The target is a DUF2513 domain-containing protein.

Target sequence: MVTNQDCIRDILLLIESNTTPISPVLQFDTILDNLTYDKSTIVHHINLIYQNNLVDDVNYGDDTVLEVMQLSLKGYQYLDKIRDNTKWNKIKSSTSSFLNMSLPIAIEYILGKF

Starting nanobody, numbered sequentially along the chain: EVQLVESGGGLVQPGGSLRLSCAASGFTVSSYIMHWVRQAPGKGLEWIGRINVNGNTDYAPSLKSLVTISRDNSKNTLYLQMNSLRAEDTATYYCVRIVFGSGGPASDHWGQGTTVTVSS

In silico complex, binder last:
């Protein structure tokens, strides 16, 4: 399954909006309900987010995600660079290879350049 | 079928307060991020704020001190409390359910709106 950079951003925004330090947990079903991507796409991108340390933790069941913890420091730093719609669209249009990057490479590029 | 019905609009004096309601059916309001938007006569749409699934609220900076969004999950209803109303707050007010995907809004459901007129 290919990395969708918009899906990564949409999930990070949803986690930021729906977690706090006192209430740091977001249920998987809430993510599924509030995004239009299918379940397998969301699970794949949550796995990438977790593998790249953008969230504090992910709680898994036997074969799916149950809940996601709040953004890590790295997650906030990445999201700060890509949150603005005008900036995000500029990154996508002026760097044609960005959409084809794996998530680790995309993060290194954004944090190194912006 | 997803339906949103706004109510509570009307004529109010400057400096007054008003609470708008948005009755939802066909879905559980507490499971979705819900928004309030307004449109003044002859103007474009202006985002007022949202209530997140966890209950946290975010507001447009210019309106932050004047408005409060809340919900009553037992009535499946969203509220907009407006205080210190001014003539520039005259508008049609809408509640909206927006679901995102592909880097932007992918699905939205609007109510019919309720009109607030602020005039002495």

All complexes here are modelled, so contacts and binding outcomes are predictions, not measurements.

When V53F is applied, contact with the target should weaken sharply. In the starting design, which is the first baseline, CDR2 residue Val53 rests against target Thr30 and hydrogen-bonds through its backbone to target Asn18. With phenylalanine there, the binder cannot be placed reliably. The ring is probably too large for a site that suits a compact, branched side chain. Val53 stays.

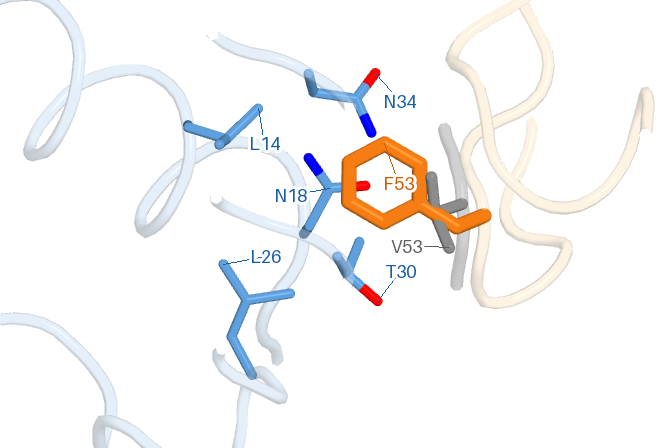
V53F near target Leu14, Asn18, Thr30 and Asn34, with the old side chain gray, the new one orange and target residues blue. The close-ups each come from a single predicted structure, whose polar contacts are dashed; the discussion ignores those that don't recur across predictions.

It seems from the prediction that the N52Y/G101H variant binds far less strongly than the baseline. Binder Asn52 normally lies against target Ser17 and Asn18 and hydrogen-bonds to the Ser17 backbone, while Gly101 in CDR3 grazes target Asp10, Thr36 and Tyr37. No convincing complex emerges for the variant. Either new ring could crowd the interface, and neither mutation is kept.

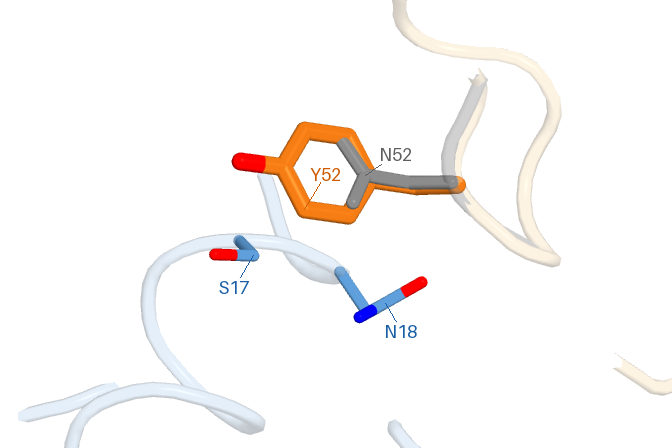
N52Y beside target Ser17 and Asn18, with the variant overlaid on the baseline pose.

The CDR1 and CDR2 mutations S31N/V53M/N54G/N56S in the binder are predicted to weaken binding greatly. In the baseline, binder Val53 and Asn54 both hydrogen-bond to target Asn18, the binder's Ser31 backbone bonds to target Asn34, and binder Asn56 skims target Ser17 and Thr20. The variant's placement is uncertain. Disturbing the hold on Asn18 is a plausible cause, though the four effects cannot be separated. The set is dropped.

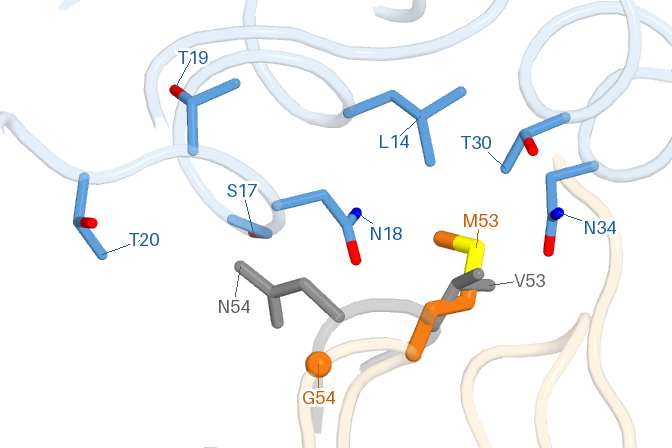
V53M and N54G near target Ser17, Asn18, Thr20 and Thr30.

Due to N52G, the modelled interaction is undermined. Glycine removes the binder side chain that meets target Ser17 and Asn18, and the complex no longer has a dependable geometry. Because this mutation comes alone and adds no bulk, it suggests that the amide and its hydrogen bond are useful, although extra loop flexibility may also matter. Asn52 is retained.

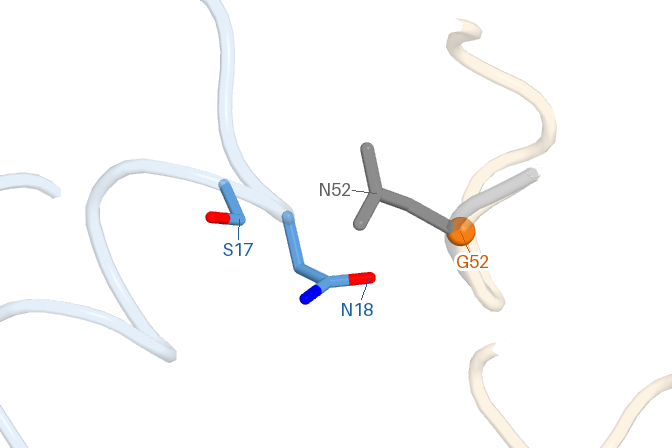
N52G superimposed on the baseline pose, next to target Ser17 and Asn18.

I33V/V53L is expected to render the binder much less potent at binding the target. Binder Ile33 contributes a backbone hydrogen bond to target Asn34, which valine could in principle also make. Leucine at 53 reaches farther than valine and may fit poorly against target Thr30. That would agree with V53F, but the pair gives no trustworthy structure in which to check it. The baseline is unchanged.

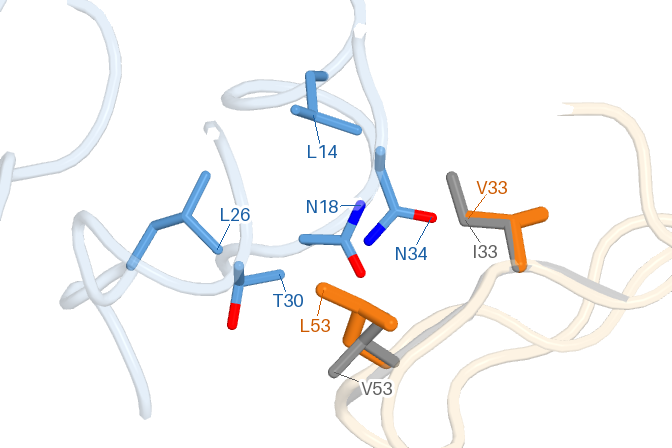
V53L and I33V laid onto the baseline pose, with target Leu14, Asn18, Thr30 and Asn34.

With V99L, predicted binding improves. Val99 in the binder's CDR3 lies along target Asn34, Leu35 and Thr36, where a helix gives way to a loop, whereas Leu99 packs against Asn34 alone. The side chain stays hydrophobic and grows by one carbon, but the contacts do not explain the gain. Leu99 is carried into the new baseline.

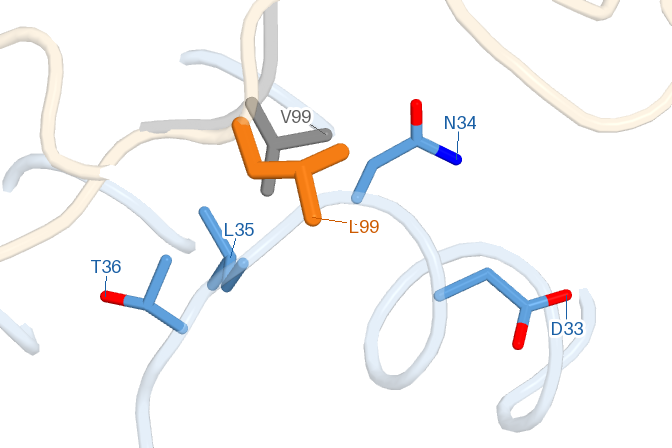
V99L alongside target Asp33, Asn34, Leu35 and Thr36.

When N54Q/L99V/F100Y/S107L is applied, contact with the target should weaken substantially. Binder Tyr100 keeps its main-chain pairing with target Asn34 and Thr36, settles against target Asp10, Leu13, Leu14 and Leu35, and hydrogen-bonds to target Ser17. Binder Gln54 reaches target Ser23 and Val25 and still bonds to the Asn18 backbone, but loses its packing and its own backbone bond to that residue. Binder Val99 meets target Thr36, while Leu107 has no lasting partner. The altered CDR2 hold or the loss of Leu99 may outweigh the new contacts. None of the mutations is kept.

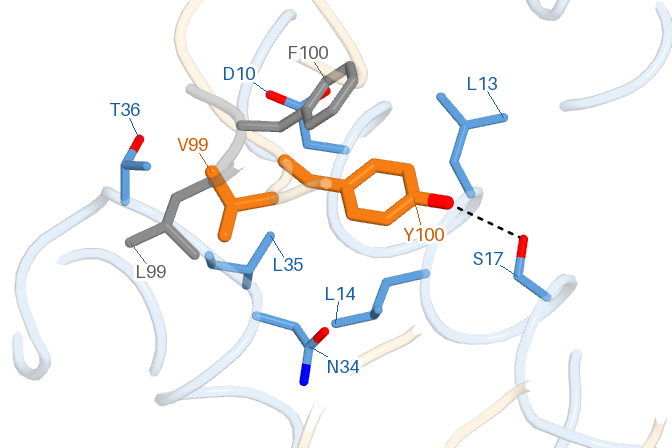
F100Y and L99V among target Asp10, Leu13, Leu14, Ser17 and Asn34 to Thr36.

The Y32G/V53Y variant seems, as modelled, to bind much less strongly than the baseline, and its position on the target is unresolved. It removes the binder's Tyr32 ring from target Asp33 and puts a ring at position 53, beside target Thr30. Lost CDR1 packing and crowding in CDR2 could both contribute. The V99L baseline stands.

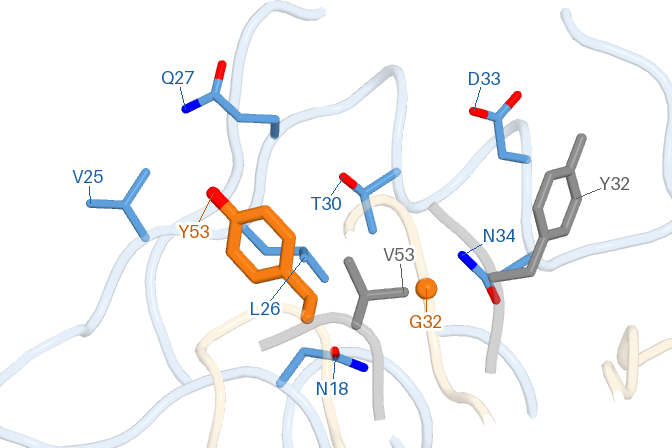
V53Y and Y32G near target Asn18, Leu26, Thr30 and Asp33.

The CDR3 mutations G101V/G103N in the binder severely weaken computed binding, leaving no well-defined complex. Both glycines make only glancing contact in the baseline, Gly101 with target Asp10, Thr36 and Tyr37, and Gly103 with target Asp6 and Tyr37. One or both may be needed for the loop to turn or to approach the target closely. Both glycines stay.

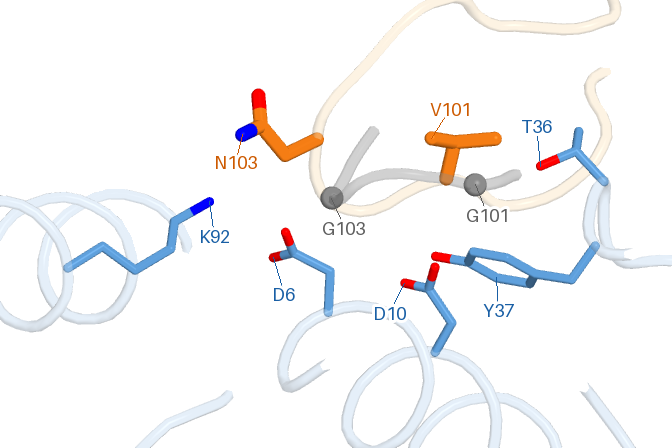
G103N and G101V near target Asp6, Asp10, Thr36 and Tyr37.

Due to N56T/F100R, the predicted interaction is reinforced. Binder Arg100 preserves the backbone bonds to target Asn34 and Thr36, adds packing against target Asp10, Leu13 and Leu35, and forms a salt bridge with Asp10, despite the nearby positive charge of target Arg9. Binder Thr56 turns a light touch into a hydrogen bond with the target's Ser17 backbone. The binder's Ser102 backbone switches from target Tyr37 to Thr36, which binder Gly103 now also bonds to. Either mutation could supply the gain, and both enter the baseline beside Leu99.

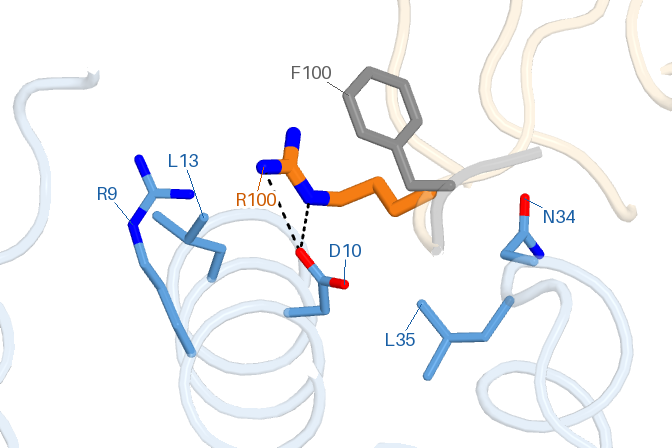
F100R with target Arg9, Asp10, Leu13, Asn34 and Leu35.

R100V/S102G is predicted to render the binder less potent at binding the target. Binder Val100 retains the backbone bonds and the packing against target Asp10 and Leu35, but gives up the salt bridge and the reach to target Leu13. Binder residues 102 and 103 lose their backbone bonds to target Thr36, while Gly101 gains one. The missing arginine contacts are a plausible cost, though this pair alone cannot establish that. The baseline keeps Arg100 and Ser102.

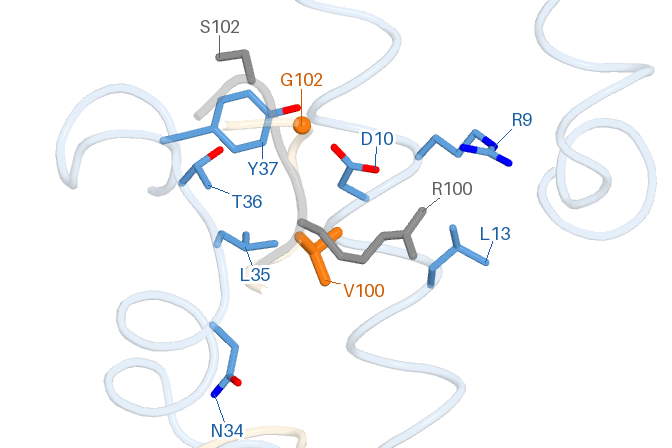
R100V and S102G near target Arg9, Asp10, Leu13, Leu35 and Thr36.

With N54D/L99V, computed binding weakens markedly, and no reliable arrangement is found. Binder Asn54 hydrogen-bonds to the backbone of target Asn18. Aspartate has a similar shape but is charged and lacks the amide donor, so it may be unable to keep that bond. The variant also gives up binder Leu99, which in this baseline touches target Asn34 and Thr36, so the cause remains ambiguous. The pair is set aside.

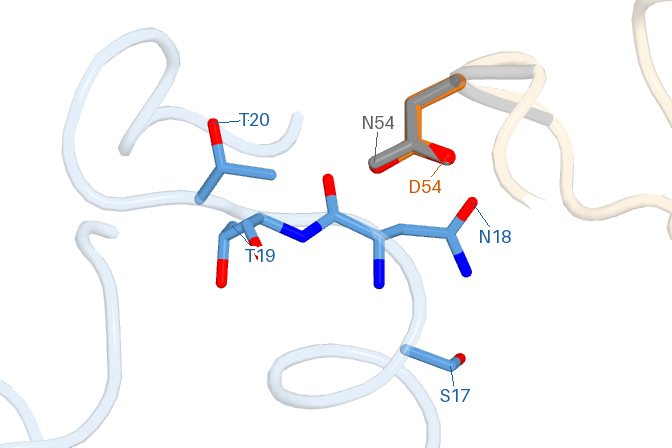
N54D overlaid on the baseline pose, beside target Ser17, Asn18, Thr19 and Thr20.

When S102G is applied alone, contact with the target should persist at about the same strength. Binder residue 102 loses its backbone bond to target Thr36, while binder Gly101 gains one to target Asp10, perhaps in compensation. The serine side chain appears dispensable, which points to R100V as the likely cost in R100V/S102G. The baseline remains as it is, with Ser102.

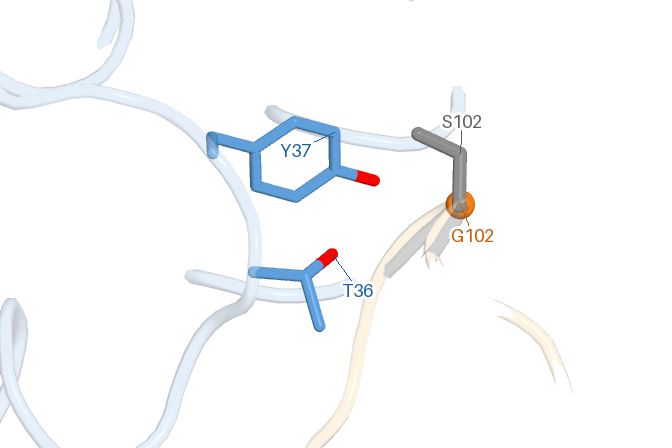
S102G beside target Thr36 and Tyr37.

It seems from the modelling that the L99V/R100V/S102G/D108N variant binds more strongly than the baseline. The salt bridge is gone, but binder Val100 still packs against target Asp10 and Leu35 and keeps its backbone bonds. Target Asp10 now hydrogen-bonds to the backbones of binder Gly102 and Gly103, the latter letting go of target Thr36, and Gly102 also bonds to target Tyr37. Binder Val99 spans target Asn34 to Thr36, and binder Ala106 meets Thr36.

Only L99V/D108N separates this variant from R100V/S102G, and binder residue 108 has no steady target contact in either form. The smaller residue at 99, the removal of a charge at 108, or both may let CDR3 settle differently. All four mutations are carried forward.

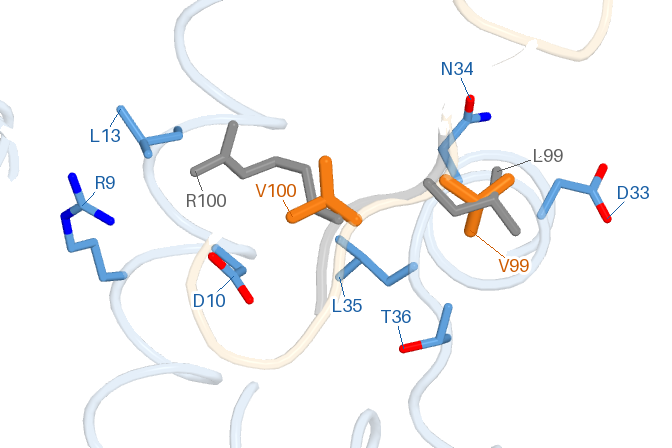
R100V and L99V among target Arg9, Asp10, Leu13 and Asp33 to Thr36.

Y32N/V53L/V100R/S107T is expected to render the binder far less potent, and its docking is uncertain. Arginine has already been accommodated at binder position 100, though in a different CDR3 context, and binder Ser107 only brushes target Thr36. Suspicion therefore falls more on replacing binder Tyr32 and Val53, which rest on target Asp33 and Thr30, but neither mutation is isolated. The variant is dropped.

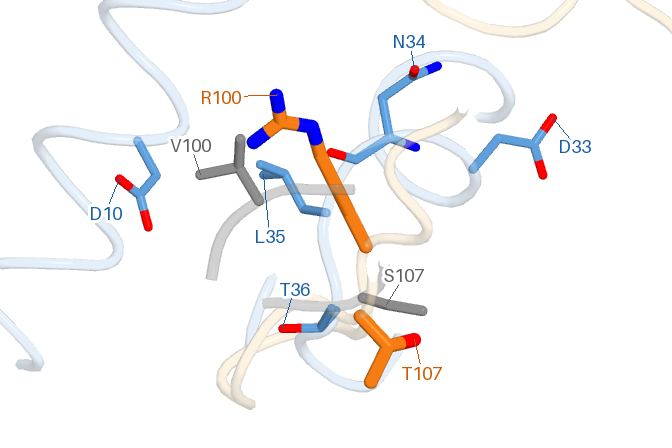
V100R and S107T superimposed on the baseline pose, with target Asp10 and Asp33 to Thr36.

With S31N/D58K/V100Y/G102S, predicted binding falls steeply. Binder Asn31 keeps the backbone bond to target Asn34, and binder position 58 has no lasting contact before or after. The visible losses are in CDR3. Tyr100 lacks valine's packing against target Asp10 and Leu35 and its main-chain bond to Asn34, and Ser102 bonds to target Tyr37 but no longer to Asp10. A looser fit around Asp10 may be responsible, although the charge reversal at 58 could also count. The baseline is retained.

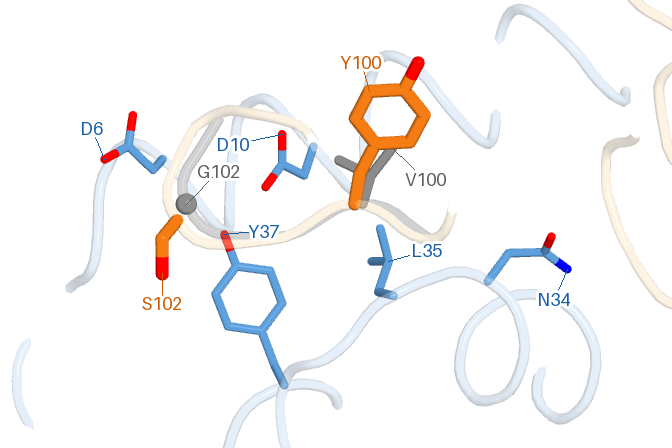
V100Y and G102S near target Asp10, Asn34, Leu35 and Tyr37.

When Y32F/N52L/V53G/G101S is applied, contact with the target should weaken drastically. No credible complex results, so any explanation rests on the old contacts. Binder Leu52 cannot make asparagine's side-chain bond to target Ser17, and binder Gly53 has no side chain to set against target Thr30. Binder Phe32 keeps a ring for target Asp33, while Ser101 adds bulk near target Asp10. The CDR2 losses are plausible causes, and none of the four is adopted.

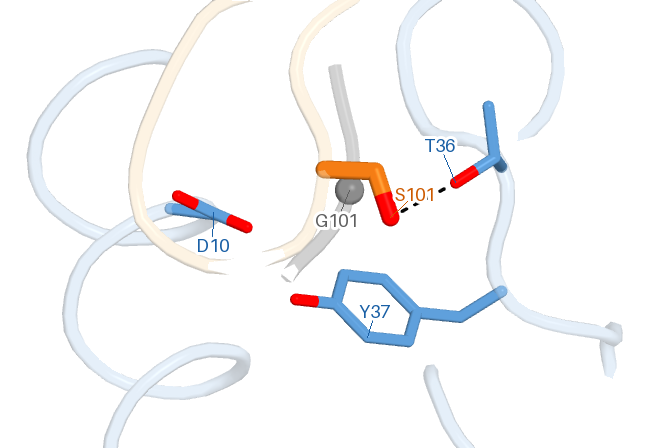
G101S near target Asp10, Thr36 and Tyr37.

The S31T/I33V/N54P/A106Y variant appears in the prediction to bind less strongly than the baseline. Binder Thr31 and Val33 maintain their backbone bonds to target Asn34, and binder Tyr106 still lies against target Thr36. Binder Pro54 touches target Asn18 but no longer hydrogen-bonds to it. Proline has neither a backbone NH nor a side-chain amide, making it the likeliest cause, though it is not tested alone. The mutations are not kept.

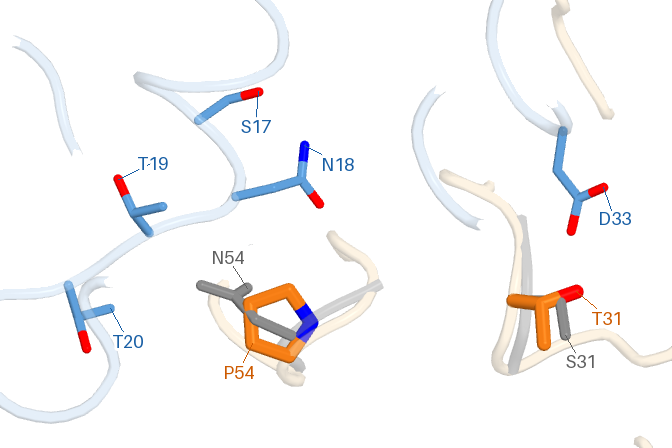
N54P and S31T near target Ser17 to Thr20 and Asp33.

The best design overall is the baseline established by L99V/R100V/S102G/D108N. It differs from the start by N56T/F100V/S102G/D108N, has a confidently modelled interface and is predicted to bind far better.

Final sequence: EVQLVESGGGLVQPGGSLRLSCAASGFTVSSYIMHWVRQAPGKGLEWIGRINVNGTTDYAPSLKSLVTISRDNSKNTLYLQMNSLRAEDTATYYCVRIVVGGGGPASNHWGQGTTVTVSS

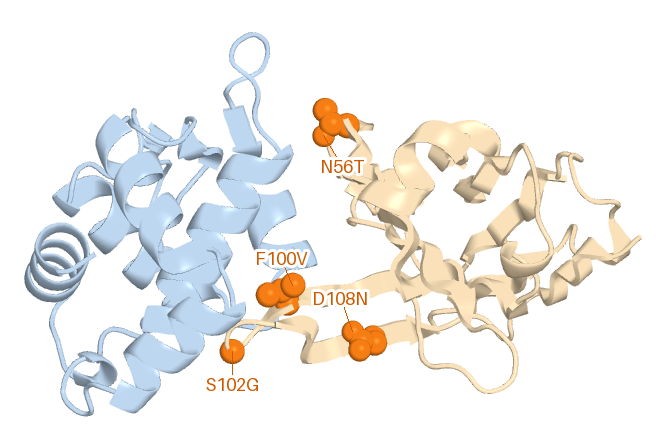
The whole final complex, with the target pale blue, the binder pale orange and side chains that differ from the start as orange spheres.

The predictions favor a binder that holds this target largely through backbone hydrogen bonds, supported by compact side chains. In CDR2 they favor Asn52 and Asn54, whose amides bond to the backbone of target Ser17 and Asn18, with Val53 between them against target Thr30. Binder Thr56 is compatible, though its own contribution is not isolated. In CDR1, the backbones of residues 31 and 33 bond to target Asn34, and the Tyr32 ring covers target Asp33.

In CDR3, the favored arrangement pairs the backbone of residue 100 with target Asn34 and Thr36 and gives target Asp10 a partner. Binder Arg100 can provide a salt bridge alongside Leu99, but the best combination uses Val99 and Val100 for packing, glycines at 101 to 103 to bring backbone donors to Asp10, Ala106 against Thr36, and Asn108. These positions are best judged together, since the preferences at 99 and 100 appear to shift with their surroundings.

The predictions most directly disfavor phenylalanine at binder position 53 and glycine at 52. On the weaker evidence of combined mutations, they also disfavor other replacements at 52 to 54, loss of Tyr32, tyrosine at 100 and side chains at 101. Extra contacts in CDR3 are unlikely to pay if they come with a looser hold on target Asn18.